Biochemist: The target is a bacterial DUF1902 domain-containing protein: MMKIRVLVKDKDNNIIYYEDFFIKDRSQINEVSSKVSDKIIELESKYPYPDYEIDQNVSFENQNNKSDL

The starting nanobody, numbered sequentially along its chain, is: QVQLVESGGGSVQAGGSLRLSCAASGNIRRIKAVGWFRQAPGKEREGVAALIISSGSTYYADSVKGRFTVSLDNAKNTVYLQMNSLKPEDTALYYCAANNWATEDEEYVFVVYAYWGQGTQVTVSA

Predicted complex (target, then binder):
Amino acid sequence: MMKIRVLVKDKDNNIIYYEDFFIKDRSQINEVSSKVSDKIIELESKYPYPDYEIDQNVSFENQNNKSDL
Amino acid sequence: QVQLVESGGGSVQAGGSLRLSCAASGNIRRIKAVGWFRQAPGKEREGVAALIISSGSTYYADSVKGRFTVSLDNAKNTVYLQMNSLKPEDTALYYCAANNWATEDEEYVFVVYAYWGQGTQVTVSA
Repeated sequence: MMKIRVLVKDKDNNIIYYEDFFIKDRSQINEVSSKVSDKIIELESKYPYPDYEIDQNVSFENQNNKSDL
Repeated sequence: QVQLVESGGGSVQAGGSLRLSCAASGNIRRIKAVGWFRQAPGKEREGVAALIISSGSTYYADSVKGRFTVSLDNAKNTVYLQMNSLKPEDTALYYCAANNWATEDEEYVFVVYAYWGQGTQVTVSA
């Protein structure tokens, strides 16, 4: 299972917003990917760069010691 | 925060070549992966080629292996897709996409791209 956390950071690196999305199997990939992309577009309008920064944290269940590359 | 603009699409006869370009601007320092996707009428969007910025590793859909090459020009912040030996089945709207995370796992290399261009049409005539 893949978890995607979309988050907004202010200039002090505080997380001021986050939302989690989950992909449990391959049939959900396109639907969830579209939702994440739409959310990022919405957040960029509300929290413009450079005052805010939007990031994604991604994790995988059942995968030992995975880290972002 | 990231803008992607594709160019280089067009019409070509089967067997021909095209090179697509994707110019990136904005907050590009956090981009860790770039990719090309395509969507033909009546079909789902599919991943075509991806490049991991830190390692230079590239990944391709089976249907394009040996024919398409993805590359990056760091000086111009531009990603290219060289498409050779084009087939009518390659006809689609091609999108450039970018992400602020990356994976070397083939199952997930095309999953959940955050930033998308508007697309450029490629039409391959028989």

Structural biologist: All structures and binding changes here are computed, not measured.

Biochemist: Does V111E+V112M, in the nanobody's CDR3 loop, do anything to predicted binding?

Structural biologist: Yes, it weakens it. Neither this candidate nor the starting design docks convincingly, so contacts can't say why. The starting design remains our template.

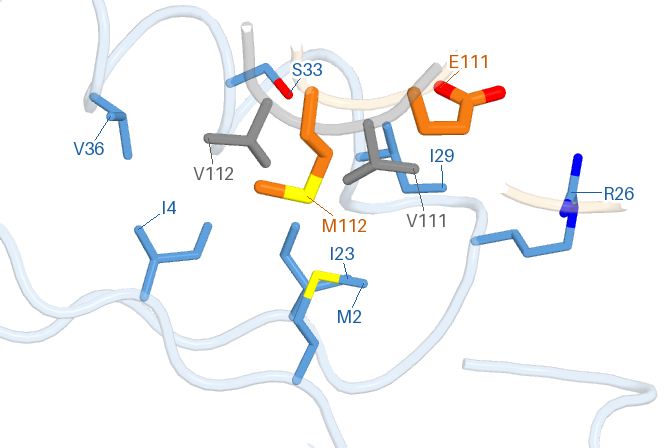
V111E+V112M near target M2, I4, I29 and V36, with old side chains gray, new ones orange and target residues blue. The close-ups each come from a single predicted structure, whose polar contacts are dashed; the text goes by what most predictions agree on, which may be fewer bonds.

Biochemist: Is W101M+Y115K, also in CDR3, a weaker or stronger partner?

Structural biologist: Weaker, the prediction suggests. Two aromatic side chains go, but with the binding geometry still uncertain, I can't blame either mutation.

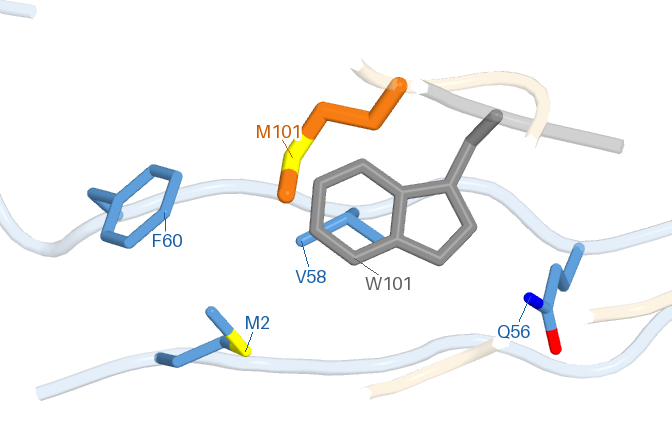
W101M with target M2, Q56, V58 and F60.

Biochemist: I only have budget for improvements. Does N100L qualify?

Structural biologist: It qualifies; predicted binding goes up. A credible complex emerges, with this CDR3 leucine lying against target D55 and Q56 and hydrogen-bonding to Q56 through its backbone. Replacing a polar amide with hydrocarbon probably helps the loop settle on that strand. This becomes the template.

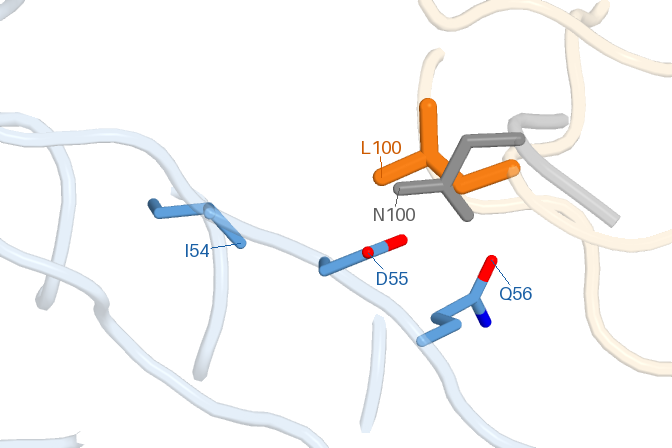
N100L with target I54, D55 and Q56.

Biochemist: How would you classify R30K, in CDR1: enhancing, neutral or detrimental?

Structural biologist: Neutral, as modelled. Arginine forms salt bridges with target E53 and D55 but sits near the positive target K9. Lysine instead hydrogen-bonds to the target's I54 backbone. Those salt bridges seem replaceable, though the template stays unchanged.

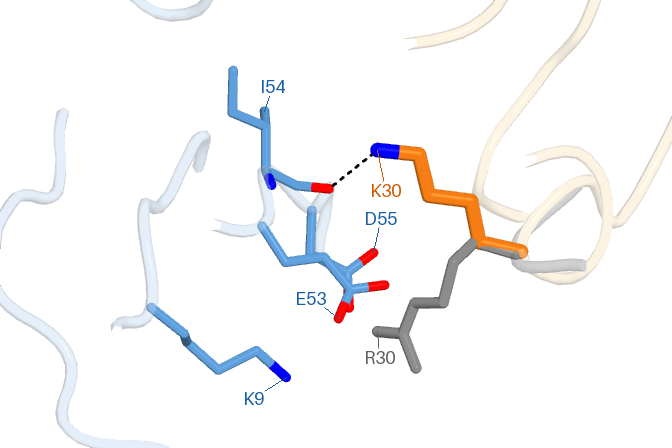
R30K with target K9, E53, I54 and D55.

Biochemist: Does F110Y+Y115F, in CDR3, change anything?

Structural biologist: Yes, it strengthens predicted binding. Neither residue at 110 makes lasting target contact. At 115, phenylalanine gives up tyrosine's hydrogen bond to target E44 but still rests against I40 and E44 on the helix, so the ring may matter more than the hydroxyl. Binder E107 also gains a salt bridge to target R26. I can't divide the credit, and both mutations enter the template.

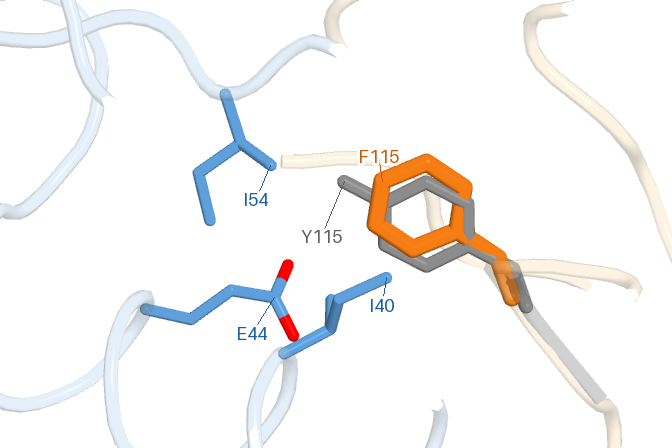
Y115F with target I40, E44 and I54.

Biochemist: Is N27H+W101I a weaker or stronger partner?

Structural biologist: Much weaker, by prediction, and it has no reliable placement. In the template, CDR1's N27 touches target Y49 and hydrogen-bonds to E53, while W101 covers target M2, Q56 and V58. Isoleucine probably can't cover that broad patch, but histidine could also be responsible.

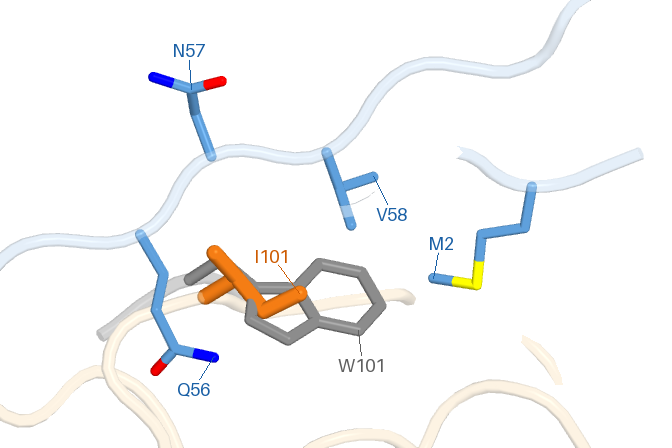
W101I with target M2, Q56 and V58.

Biochemist: Would R29Y+V112M earn a place in my budget?

Structural biologist: No; predicted binding goes down. In CDR1, tyrosine loses arginine's salt bridge to target E53 and finds no stable replacement. Methionine keeps valine's contacts with target I4 and V36 and leans on S33, but the backbone hydrogen bond to S33 goes, as does binder L100's to Q56. Either mutation could account for the decline.

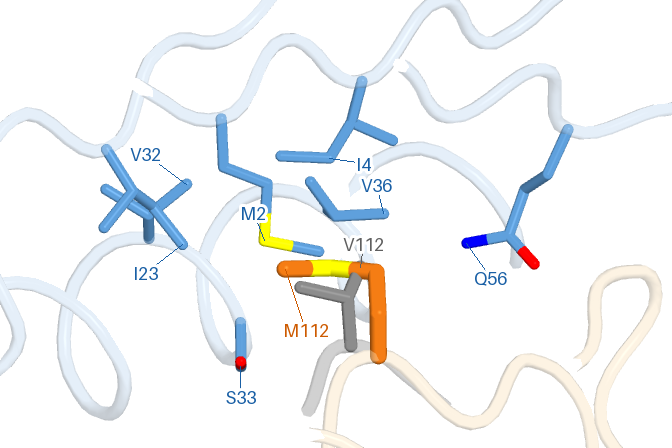
V112M with target I4, S33, V36 and Q56.

Biochemist: How do you classify W101G+A114V, both in CDR3?

Structural biologist: Strongly detrimental in the model. Valine packs against target I40, which alanine only grazes, but glycine leaves target M2, Q56 and V58 largely uncovered. The nanobody shifts: its N99 gains a hydrogen bond to Q56, while its framework Q1 loses hold of target E53 and I54. I suspect the missing tryptophan, though this pair doesn't isolate it.

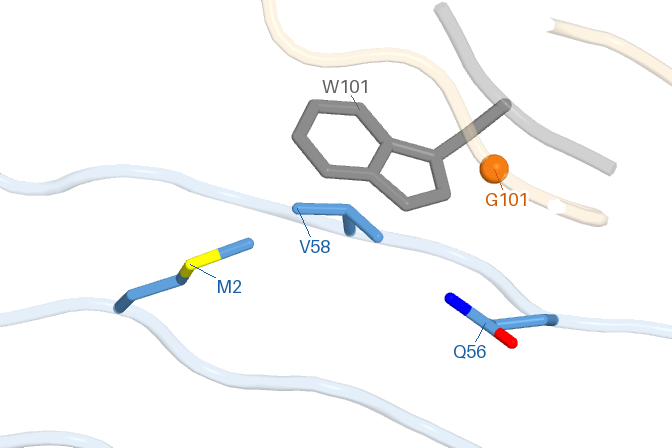
W101G with target M2, Q56 and V58.

Biochemist: Does N99A do anything to binding?

Structural biologist: Yes, it sharply weakens it in the prediction, leaving no dependable docking. This CDR3 asparagine only brushes target Q56, so its contacts don't explain the loss. It may help shape the loop.

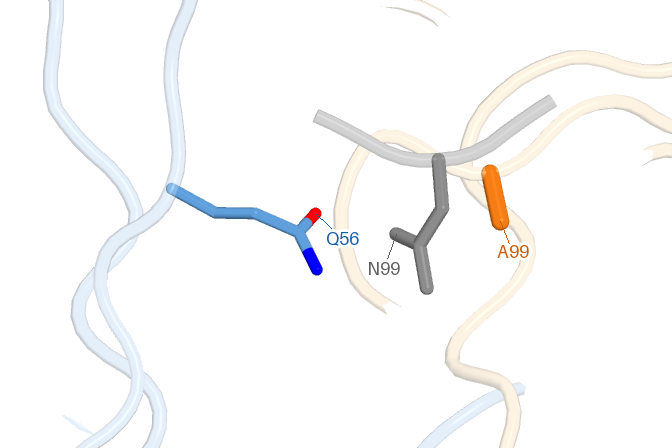
N99A with target Q56.

Biochemist: Is L100R+Y108W weaker or stronger?

Structural biologist: Far weaker, the model suggests, with no trustworthy complex. The template's L100 lies along target D55 and Q56, and Y108, further along CDR3, meets hydrophobic target M2 and F60. Arginine's charge or tryptophan's bulk might disrupt those fits.

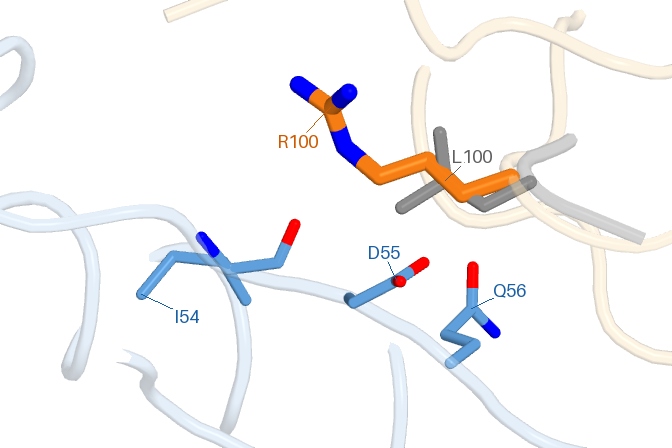
L100R with target I54, D55 and Q56.

Biochemist: Does Y113E qualify as an improvement?

Structural biologist: It doesn't; predicted binding plummets and the placement becomes uncertain. This CDR3 tyrosine hydrogen-bonds to target S37 through its backbone, which glutamate could also do. Perhaps the ring supports the loop, or a charge is unwelcome near the target's hydrophobic helix face.

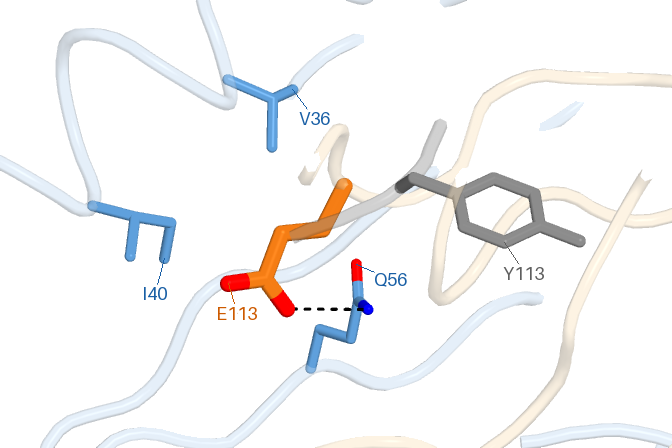
Y113E with target V36, I40 and Q56.

Biochemist: What class does R30E+Y108R fall into?

Structural biologist: Severely detrimental, as computed, with no convincing binding mode. Glutamate would face the acidic target E53 and D55, arginine's former partners, while the new arginine at 108 replaces a ring against target M2 and F60. Both are plausible mismatches.

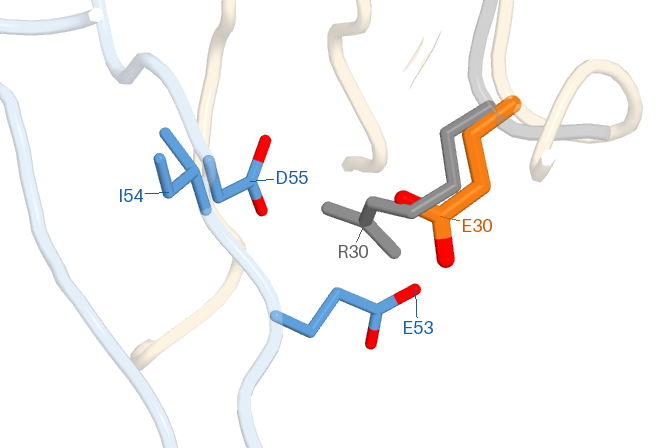
R30E with target E53, I54 and D55, the variant overlaid on the earlier design's pose.

Biochemist: Does V111P have any effect?

Structural biologist: Yes, it weakens predicted binding. Proline touches target M2 and I29 just as valine does, so contacts offer no explanation. Its constrained backbone may suit CDR3 poorly.

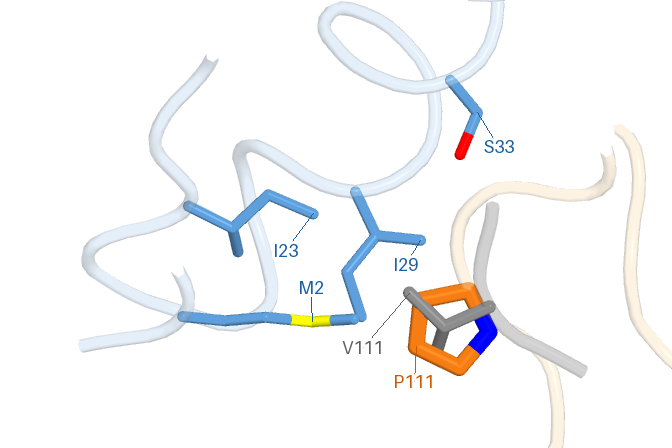
V111P with target M2, I23, I29 and S33.

Biochemist: Is A114H a weaker or stronger partner?

Structural biologist: Much weaker, it appears from the model, which can't place it confidently. Alanine sits just within reach of target S37, I40 and Q56. A rigid, polar ring may fit badly in that space.

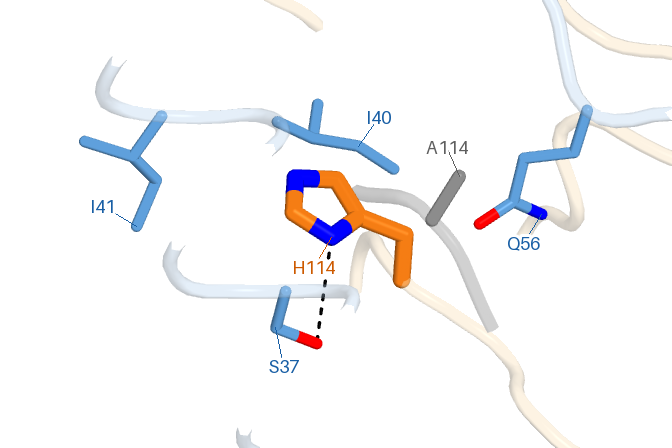
A114H with target S37, I40, I41 and Q56.

Biochemist: Is F115G worth budgeting for?

Structural biologist: No; predicted binding falls steeply, and no clear docking survives. Glycine removes the ring resting on target I40 and E44 and adds flexibility, probably costing CDR3 an anchor on the helix.

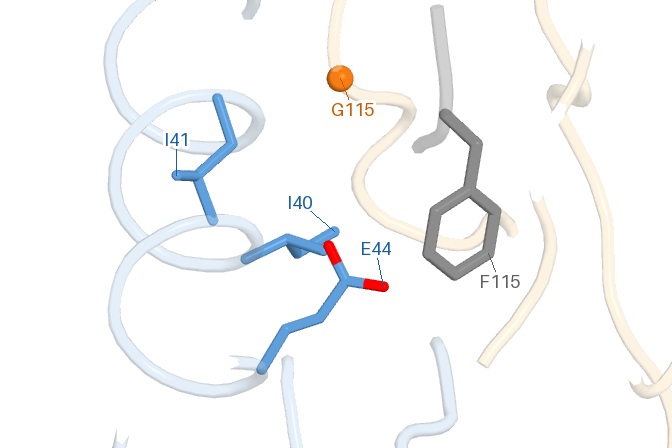
F115G with target I40, I41 and E44, the variant overlaid on the earlier design's pose.

Biochemist: Is V111I+V112G enhancing, neutral or detrimental?

Structural biologist: Predicted neutral. Isoleucine preserves the contacts with target M2 and I29. Glycine keeps the backbone hydrogen bond to target Q56 but loses the one to S33, along with the packing against I4 and V36. Binder Q1 also leaves E53, and L100 loses its bond to Q56. Either these losses matter little or isoleucine compensates. We keep the template.

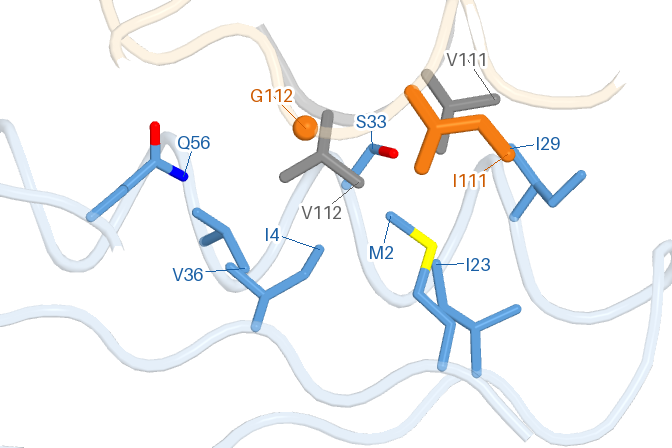
V111I+V112G with target M2, I4, I29, V36 and Q56.

Biochemist: Does F115V alter binding?

Structural biologist: Yes, it weakens it in the model. Valine makes no sustained contact where phenylalanine meets target I40 and E44, and binder Q1 loses its contact with E53 and its hydrogen bond to the I54 backbone. Together with the glycine result, this suggests that 115 needs reach as well as hydrophobicity.

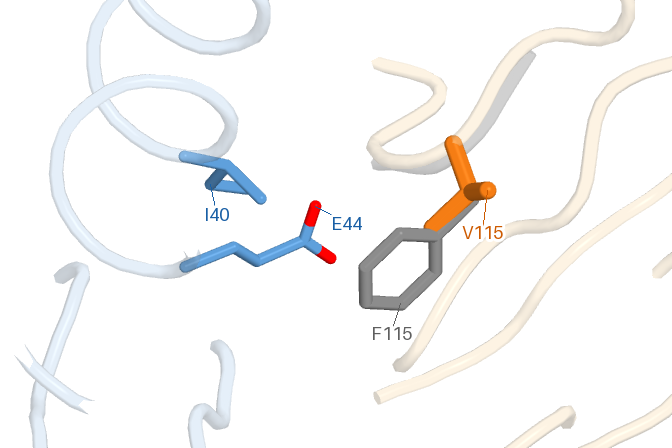
F115V with target I40 and E44.

Biochemist: Is R30S a weaker or stronger partner?

Structural biologist: Stronger, by prediction. Serine only skims target E53, giving up both salt bridges but also the like-charge approach to target K9. Binder L100 gains packing against I54, while Q1 loses contact with E53 and V112 its backbone bond to S33. Since lysine is neutral, a small, uncharged side chain may simply let the loops seat better. This is the new template.

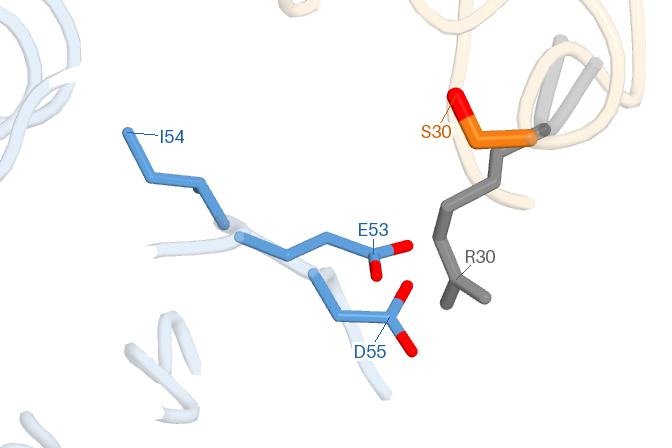
R30S with target E53, I54 and D55.

Biochemist: Does Y108F+A114L qualify for my budget?

Structural biologist: It qualifies; predicted binding rises. In this template Y108 packs against only target F60, whereas phenylalanine also reaches K66 and L69. Leucine fills in against target I40 and Q56, which alanine hardly reaches, and may fit where histidine can't because it is nonpolar and more adaptable. Target Q56 gains hydrogen bonds to binder N99 and the W101 backbone, while losing L100's packing and V112's backbone bond. The gain belongs to the pair, and both are kept.

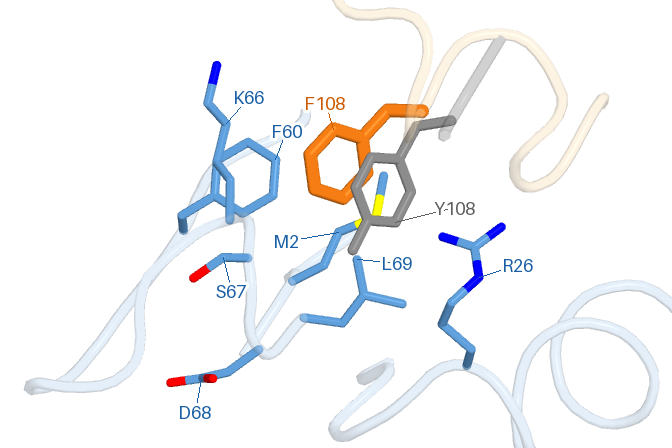
Y108F with target F60, K66 and L69.

Biochemist: Which design is best overall?

Structural biologist: That candidate, carrying R30S+N100L+Y108F+F110Y+A114L+Y115F. It has a confidently modelled interface and is predicted to bind far better than the starting design. Its sequence is: QVQLVESGGGSVQAGGSLRLSCAASGNIRSIKAVGWFRQAPGKEREGVAALIISSGSTYYADSVKGRFTVSLDNAKNTVYLQMNSLKPEDTALYYCAANLWATEDEEFVYVVYLFWGQGTQVTVSA

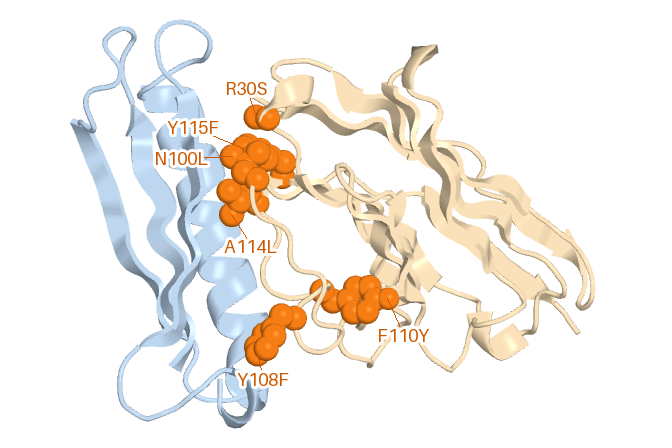
The final complex, with the target pale blue, the binder pale orange and side chains that differ from the start as orange spheres.

Biochemist: So what does this target want from a binder?

Structural biologist: The predictions favor a largely hydrophobic CDR3 spanning the target's strands and helix. On the strands, that means leucine at 100 against I54 and D55, and tryptophan at 101 over M2, Q56 and V58. Both hydrogen-bond to target Q56 through their backbones, and asparagine at 99 joins them. Toward the helix, leucine at 114 and an aromatic ring at 115 cover target I40. Phenylalanine at 108 meets target F60, K66 and L69, while valines at 111 and 112 meet target M2 and I4 respectively, with some apparent tolerance for change.

Polar contacts complete the interface: binder Q1 with target E44 and I54, binder N27 with target E53, binder E44 with target N30, binder D105 with target K66, and the binder's E107 backbone with target R26. At binder position 30, small, uncharged serine is favored despite the acidic residues nearby.

The predictions argue against alanine at 99, proline at 111, glutamate at 113, histidine at 114 and small side chains at 115. Replacing W101, or putting charges at 100 or 108, also looks risky, although that evidence comes only from paired mutations.